Biochemist: The target is a capsular polysaccharide synthesis enzyme from Bacillales, or possibly one domain of it. The binder, a nanobody, covers a mostly helical patch where greasy side chains sit among a few charged and polar ones. Numbering is sequential along each chain.
Target sequence: MKLTVVGLGYIGLPTSIMFAKHGVDVLGVDINQQTIDKLQSGQISIEEPGLQEVYEEVLSSGKLKVSTTPEASDVFIIAVPTPNNDDQYRSCDISLVMRALDSILPFLEKGNTIIVESTIAPKTMDDFVKPVIENLGFTIGEDIYLVHCPERVLPGKF
Starting nanobody sequence: QVQLQESGGGLVQAGGSLRLSCAASGRTFSIMMMGWFRQAPGTEREFVAAIHRRADVTYYADSVKGRFTISIDKAKNTVYLQMNSLKPEDTAVYYCAAGEDFSLSDDYDYWGQGTQVTVSS

Predicted complex (target, then binder):
């Protein structure tokens, strides 16, 4: 099984590392080249106690690789931030989720699973995420499995 | 760098139709969204319609749903706005826009110079 995780911040990097520790082949993806350069140099890009040592292990084993570009995979996790808009109502900005989704579209195949781990409203999944996948010709629940998991995805839950 | 060129504006009677075109040139591979906005004198520029370039998903302002249709010819990098059942309140300068990020607000990255649409009663 191959897993691609898009977004290597405070949600996605620990997720990537923990899956790799459990023997999954993981590609971590972030659009920020500086983040990728730092990770490739052996240093984690976030402050999280205890994570650096596990990262070094999974990097040296080759179970976790990092890139700015996604690849074909069995499962895709979208774990990008959803910052508040600057508008009067402080609504959630979904632009990063939509960019992450757009980046994986060329690699989607029947049988794939897409997990949105980013915090978004259920209506956002229905109104914005689901239509993009369906309009490419996939049937959600038959060809592509689409899951919203606002809690951290753990290897035992696969 | 992306350049946008609109065409198709003009004068039309209420109830009539117009088709706007917008050709994109330059580094278009990075464009996720293409769309149309409009501005009448003394008002803020407002969203009309947009299309997700890769997936062809369309979005419309409530005021134009059922009357306007956005479409794209990806080979020509050209987006169209078919405007039917036009009303005098549709009178505005129509702007083509292209964005590298998802948005239905007027914060797109690239803008055309606009084309005038005038609907007479």
């Amino acid at each position: 099984m191959k897993l691609t995780v898009v977004g290597l911040g405070y949600i996605g990097l620990p997720t990537s590392i923990m899956f790799a520790k459990h023997g999954v082949d993981v590609l971590g993806v972030d659009i920020n080249q500086q983040t990728i350069d730092k990770l490739q140099s052996g240093q984690i890009s976030i402050e999280e106690p205890g994570l650096q040592e596990v990262y070094e292990e999974v990097l040296s084993s080759g179970k976790l690789k990092v890139s700015t570009t996604p690849e074909a995979s069995d499962v895709f996790i979208i774990a990008v931030p959803t910052p508040n808009n600057d508008d009067q109502y402080r609504s959630c900005d979904i632009s990063l989720v939509m960019r992450a989704l757009d980046s994986i579209l060329p690699f989607l195949e029947k049988g794939n699973t897409i997990i949105v781990e980013s915090t978004i409203a259920p209506k956002t999944m229905d109104d914005f995420v689901k239509p993009v996948i369906e309009n490419l010709g996939f049937t959600i629940g038959e060809d592509i499995y689409l899951v919203h998991c606002p809690e951290r995805v753990l290897p035992g839950k696969f | 760098q992306v350049q946008l060129q609109e065409s198709g504006g003009g004068l039309v009677q209420a109830g009539g139709s117009l088709r706007l075109s917008c050709a994109a040139s330059g580094r278009t591979f990075s464009i996720m969204m293409m769309g149309w906005f409009r501005q009448a004198p003394g008002t803020e520029r407002e969203f009309v319609a947009a299309i997700h370039r890769r997936a062809d998903v369309t979005y419309y302002a409530d005021s134009v749903k059922g009357r306007f249709t956005i479409s794209i010819d990806k080979a020509k990098n050209t987006v169209y706005l078919q405007m039917n059942s036009l009303k005098p309140e549709d009178t505005a300068v129509y702007y083509c826009a292209a964005g590298e990020d998802f948005s239905l607000s007027d914060d797109y990255d690239y803008w055309g110079q606009g084309t005038q649409v005038t609907v007479s009663s």

Structural biologist: On the target, the patch runs from Ile94 through Met98, Arg99, Asp102, Leu105 and Pro106, then takes in Phe128 and the stretch from Pro131 to Leu136. In the starting model, the binder's CDR2 does much of the work. His52 hydrogen-bonds to the target's Asp102 and touches Val132, and Arg54 forms a salt bridge with Asp102. Ala55, Asp56 and Val57 run along Val132, Asn135 and their neighbours, and Tyr59 meets Phe128. CDR1 adds Met32, against Arg99 and Asp102. CDR3 adds Asp101, in a salt bridge with Arg99, and Phe102, which sits among Ile94, Met98 and Phe128. All of this is calculated, the poses as much as the gains, losses and ties in ranking; none of it is a laboratory measurement.

Biochemist: The first step changes CDR2, at a small residue in the middle of the loop: A55M. How does it fare?

Structural biologist: A55M is predicted to bind far more weakly, so the parent stays as it is. Ala55 lies against the target's Val132 and Leu136, and its backbone hydrogen-bonds to Asn135. With Met55, the model finds no placement it can trust. A likely reason is size: a long side chain may not fit where a methyl group sits so close to the target.

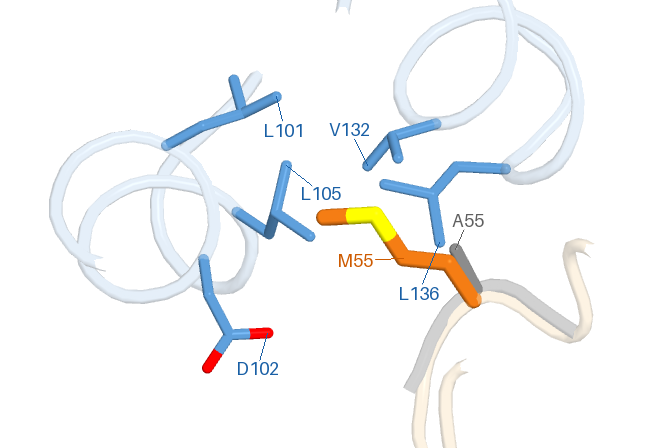
A55M laid onto the earlier design's pose, with the old side chain in gray, the new one in orange and the target's Leu101, Asp102, Leu105, Val132 and Leu136 in blue. The close-ups each come from a single predicted structure, whose polar contacts are dashed; the text goes by what most predictions agree on, which may be fewer bonds.

Biochemist: The next step moves to CDR3, with F102V. What happens there?

Structural biologist: F102V ranks far worse than the parent and is dropped. Phe102 fills a greasy spot formed by the target's Ile94, Met98 and Phe128. Val102 has no reliable modelled position. Valine is also apolar, so greasiness alone doesn't seem to be enough; the loss probably reflects its smaller bulk and missing aromatic ring.

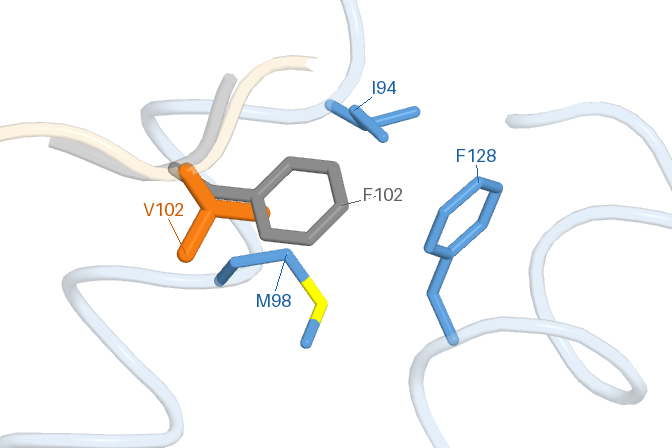
Close-up of F102V with the target's Ile94, Met98 and Phe128.

Biochemist: Back in CDR2, the step is D56A, which swaps an acid for a methyl group. What is the prediction?

Structural biologist: D56A comes out ahead in the prediction, so Ala56 is carried forward in the parent. Asp56 offered a backbone hydrogen bond to the target's Asn135, and Ala56 is left with only a slight contact there. Elsewhere, the binder's Met32 gains a contact with Met98. As the side chain of Asp56 made no listed contact of its own, its negative charge may simply have been a burden here.

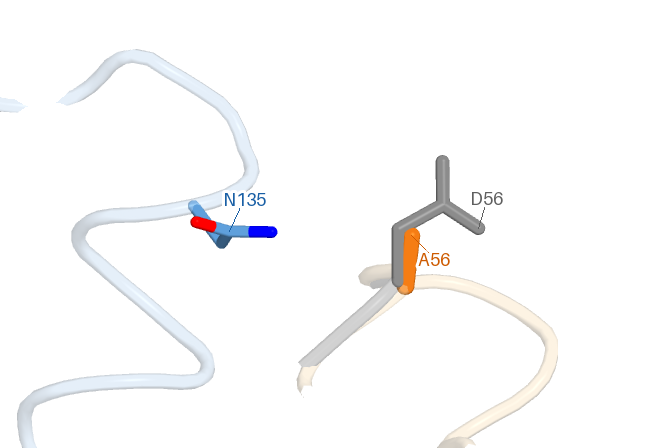
Close-up of D56A beside the target's Asn135.

Biochemist: With Ala56 in place, the step is L104Y in CDR3. Where does it rank?

Structural biologist: It scores far below the parent, which is unchanged. The contacts don't explain this. Leu104 only grazes the target's Phe128, whereas Tyr104 rests firmly against it, which on paper looks like a gain. An added contact is evidently no guarantee of a better prediction.

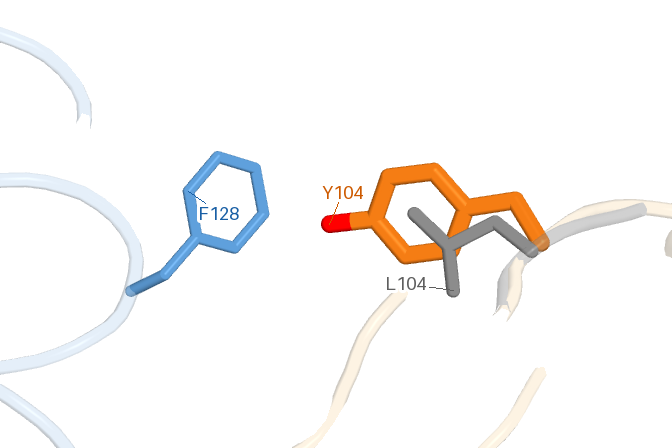
Close-up of L104Y near the target's Phe128.

Biochemist: The next step trades one basic residue for another in CDR2: R54K. Does the prediction move?

Structural biologist: Hardly at all. R54K is level with the parent, and Arg54 stays. Arg54 forms a salt bridge with the target's Asp102 and lies against Leu105 and Pro106. Lys54 keeps the salt bridge and the contact with Leu105, and its side chain adds a hydrogen bond to the backbone of Asp102, but it loses Pro106. The shared positive charge, facing an acid, is probably what matters most.

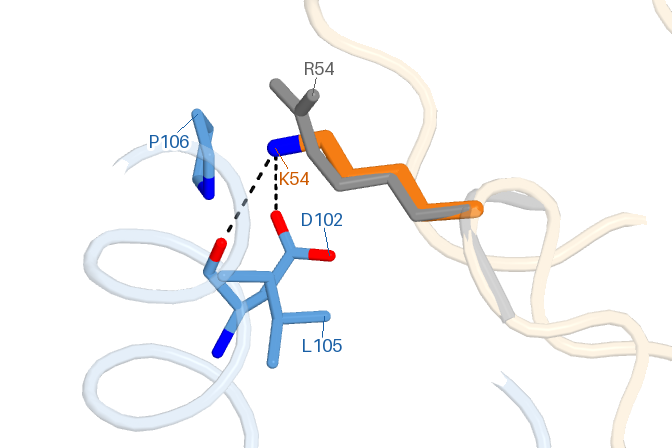
Close-up of R54K with the target's Asp102, Leu105 and Pro106.

Biochemist: Now a double step, M32F + V57H, touching CDR1 and CDR2 together. What is the outcome?

Structural biologist: The pair is predicted to bind far more weakly, and neither mutation is kept. In the parent, Met32 touches the target's Met98, Arg99 and Asp102, while Val57 sits against Pro131, Val132 and Asn135. Neither replacement has a dependable modelled position. Placing a polar histidine among Pro131 and Val132 may be part of the problem, but the two mutations come together, so the blame can't be divided.

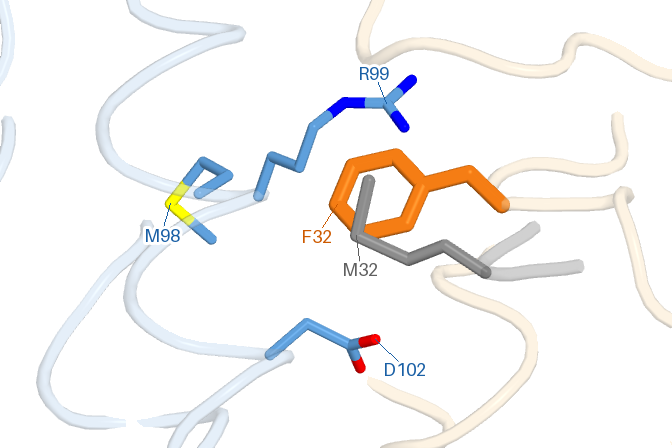
Close-up of M32F, from the paired step, with the target's Met98, Arg99 and Asp102.

Biochemist: The step after that is H52F, again in CDR2. How does it compare with the parent?

Structural biologist: H52F is predicted to bind more tightly, and Phe52 joins Ala56 in the parent. His52 had a hydrogen bond to the target's Asp102 and a contact with Val132. Phe52 gives up the hydrogen bond but lies against Asp102, Leu105 and Val132. A larger, apolar ring plausibly suits the greasy Leu105 and Val132 better. Nearby, the binder's Glu100 gains a backbone hydrogen bond to Arg99, and Met32 loses Met98.

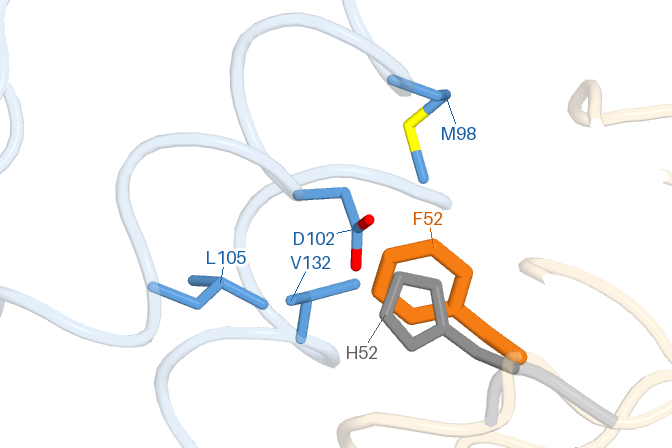
Close-up of H52F with the target's Met98, Asp102, Leu105 and Val132.

Biochemist: Another double step in CDR2 follows: A55W + V57I. Where does it land?

Structural biologist: Far behind the parent in the prediction, so both mutations are discarded. Ala55 and Val57 together line the target's Pro131, Val132, Asn135 and Leu136, and neither Trp55 nor Ile57 can be placed with confidence. The bulk of Trp55 is the likelier culprit, since A55M fails on its own, but V57I isn't tested separately.

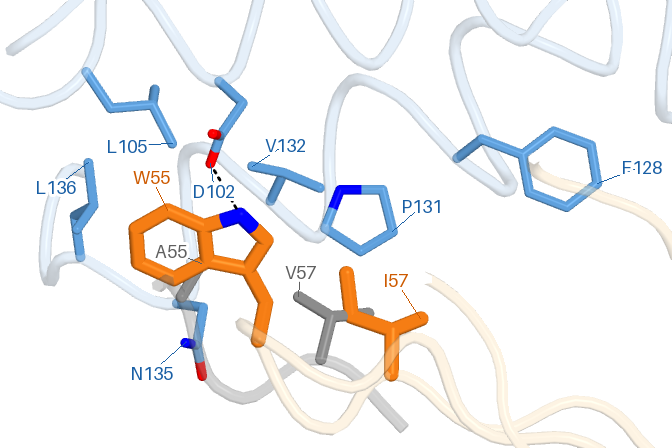
Close-up of A55W + V57I with the target's Asp102, Leu105, Phe128, Pro131, Val132, Asn135 and Leu136.

Biochemist: The next step pairs F52V + R54K. What does the prediction say?

Structural biologist: Predicted affinity is lower, and the parent keeps Phe52 and Arg54. Val52 retains only a faint contact with the target's Asp102, losing Leu105 and Val132. Lys54 holds its salt bridge with Asp102 and adds a hydrogen bond to that residue's backbone, but no longer reaches Leu105 or Pro106. Around them, Met32 regains Met98 and Asp101 touches Arg99, while Glu100 loses its hydrogen bond to Arg99. Because R54K alone was neutral in an earlier parent, the smaller side chain at position 52 is the chief suspect, though not a proven one.

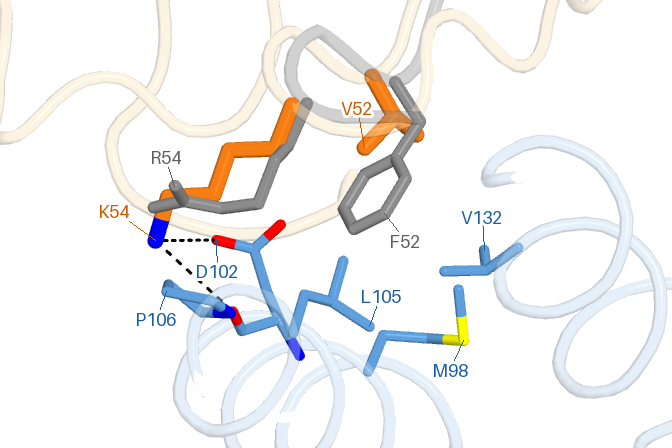
Close-up of F52V + R54K with the target's Met98, Asp102, Leu105, Pro106 and Val132.

Biochemist: In CDR3, the step is D101E, one acid for a longer one. What changes?

Structural biologist: Very little: D101E ranks about even with the parent, and Asp101 remains. Both acids form a salt bridge with the target's Arg99. Keeping the negative charge probably accounts for the tie, even though Phe52 loses its contact with Leu105 in this model.

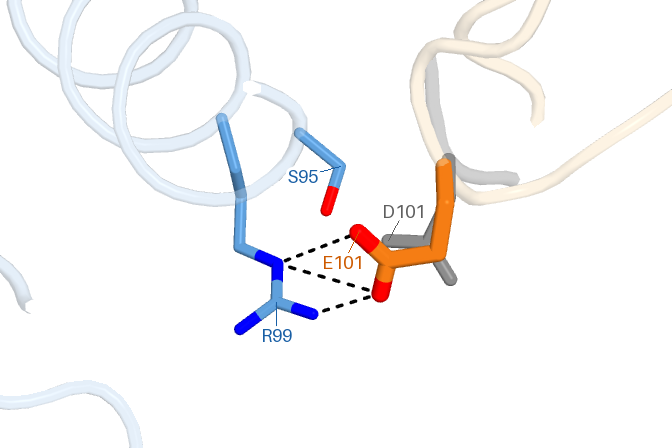
Close-up of D101E with the target's Ser95 and Arg99.

Biochemist: Further along CDR3, the step is D106L. Does it register?

Structural biologist: D106L makes no real difference to the predicted ranking, and Asp106 is retained. Neither Asp106 nor Leu106 has a steady contact with the target, which fits a position that has little direct say in binding.

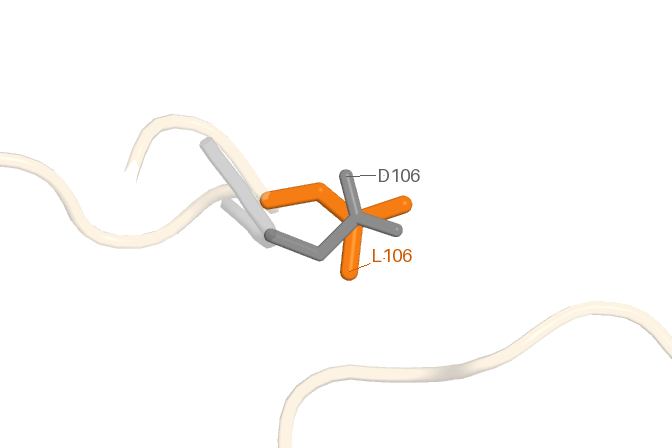
Close-up of D106L, with no target residue close enough to be drawn.

Biochemist: Now a paired step in CDR1: F29S + M32I. How does it rank?

Structural biologist: The pair ranks better than the parent, so Ser29 and Ile32 are both carried forward with Ala56 and Phe52. The contacts give no clear reason. Position 29 has no steady contact with the target before or after, and Ile32 touches Arg99 and Asp102 just as Met32 did. Phe52 even loses Leu105. Nothing here shows which of the two mutations helps.

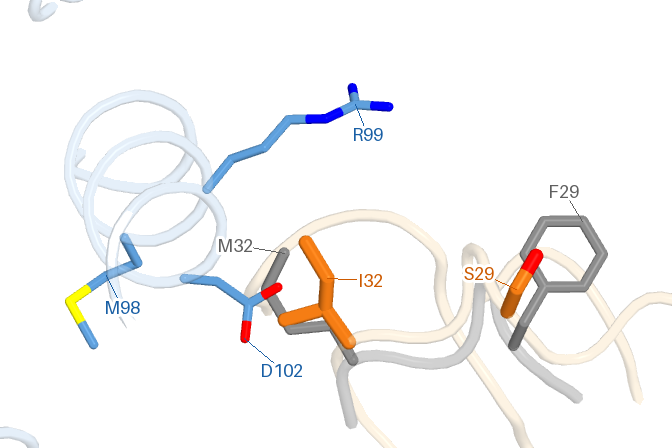
Close-up of F29S + M32I with the target's Met98, Arg99 and Asp102.

Biochemist: The next step returns to position 102 with F102Y, which keeps the ring and adds a hydroxyl. What is the result?

Structural biologist: F102Y is predicted to bind far more weakly, and Phe102 stays. Tyr102 still touches the target's Met98 and Phe128, but it exchanges Ile94 for Ser95. The added polar group may be poorly suited to such a greasy spot.

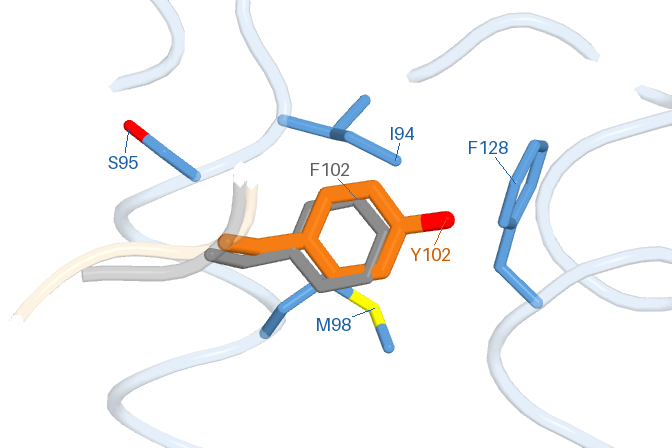
Close-up of F102Y with the target's Ile94, Ser95, Met98 and Phe128.

Biochemist: Position 56 comes up again, this time as A56R. Where does that leave the prediction?

Structural biologist: Essentially where it was; A56R matches the parent, and Ala56 is kept. Both residues make the backbone hydrogen bond to the target's Asn135, and the arginine side chain adds no listed contact. That fits the idea that this spot tolerates different side chains once the acid is gone.

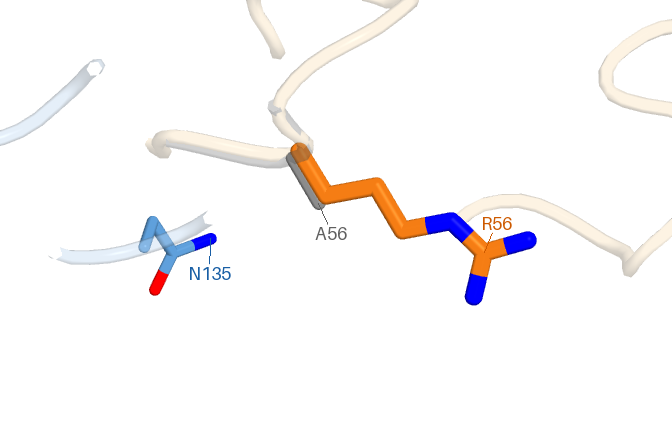
Close-up of A56R beside the target's Asn135.

Biochemist: The next step is another pair, I32V + F52I, in CDR1 and CDR2. What is predicted?

Structural biologist: The pair scores far below the parent, and both mutations are rejected. Ile32 touches the target's Arg99 and Asp102, and Phe52 touches Met98, Asp102 and Val132; neither replacement has a trustworthy position in the model. Losing the ring at 52 may well hurt, as F52V also sat in a weaker pair, but I32V could contribute too.

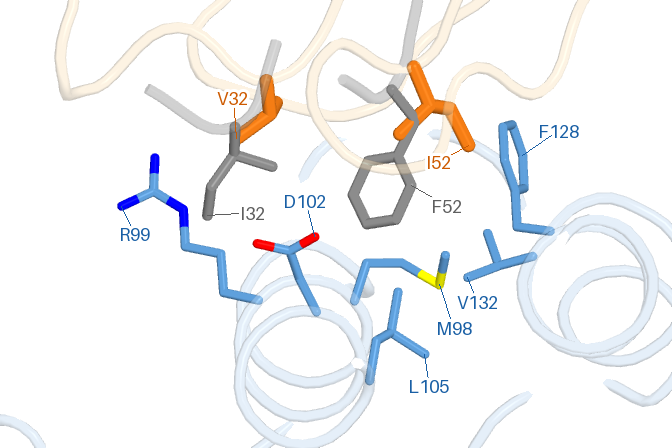
Close-up of I32V + F52I with the target's Met98, Arg99, Asp102, Leu105, Phe128 and Val132.

Biochemist: Which design stands as the best overall, then?

Structural biologist: The parent as it now stands, carrying F29S + M32I + H52F + D56A. It ranks far better than the starting nanobody, and its modelled interface is confident, though whether it truly binds is unknown.
Best design sequence: QVQLQESGGGLVQAGGSLRLSCAASGRTSSIIMMGWFRQAPGTEREFVAAIFRRAAVTYYADSVKGRFTISIDKAKNTVYLQMNSLKPEDTAVYYCAAGEDFSLSDDYDYWGQGTQVTVSS

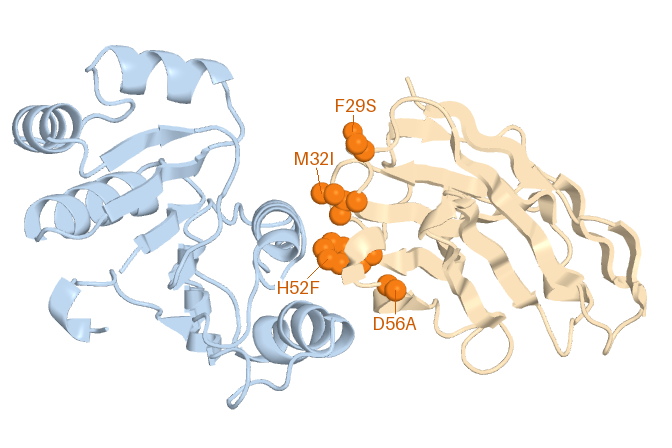
The whole final complex, with the target in pale blue, the binder in pale orange and the side chains that differ from the start as orange spheres.

Biochemist: What does this target want from a binder?

Structural biologist: The predictions favor an apolar aromatic residue at 102, set among the target's Ile94, Met98 and Phe128; both valine and tyrosine fall far behind phenylalanine. They also favor phenylalanine at 52, near Met98, Asp102 and Val132. It beats histidine outright, while valine and isoleucine appear only in weaker pairs.

Charge matters at two places. A basic residue at 54 answers the target's Asp102, and an acid at 101 answers Arg99; in each case, the close relative does about as well.

Biochemist: And what should a designer avoid?

Structural biologist: Bulk at 55, where alanine lies close to Val132 and Leu136: methionine fails alone and tryptophan fails in a pair. An acid at 56 also looks unhelpful, while alanine and arginine rank alike. Leucine is the safer choice at 104, for reasons the contacts don't reveal. Valine at 57 is best left alone, though its replacements were only tried in pairs. At 32, isoleucine is favored alongside Ser29, but their separate effects remain unknown. Position 106 seems free to vary, at least between aspartate and leucine.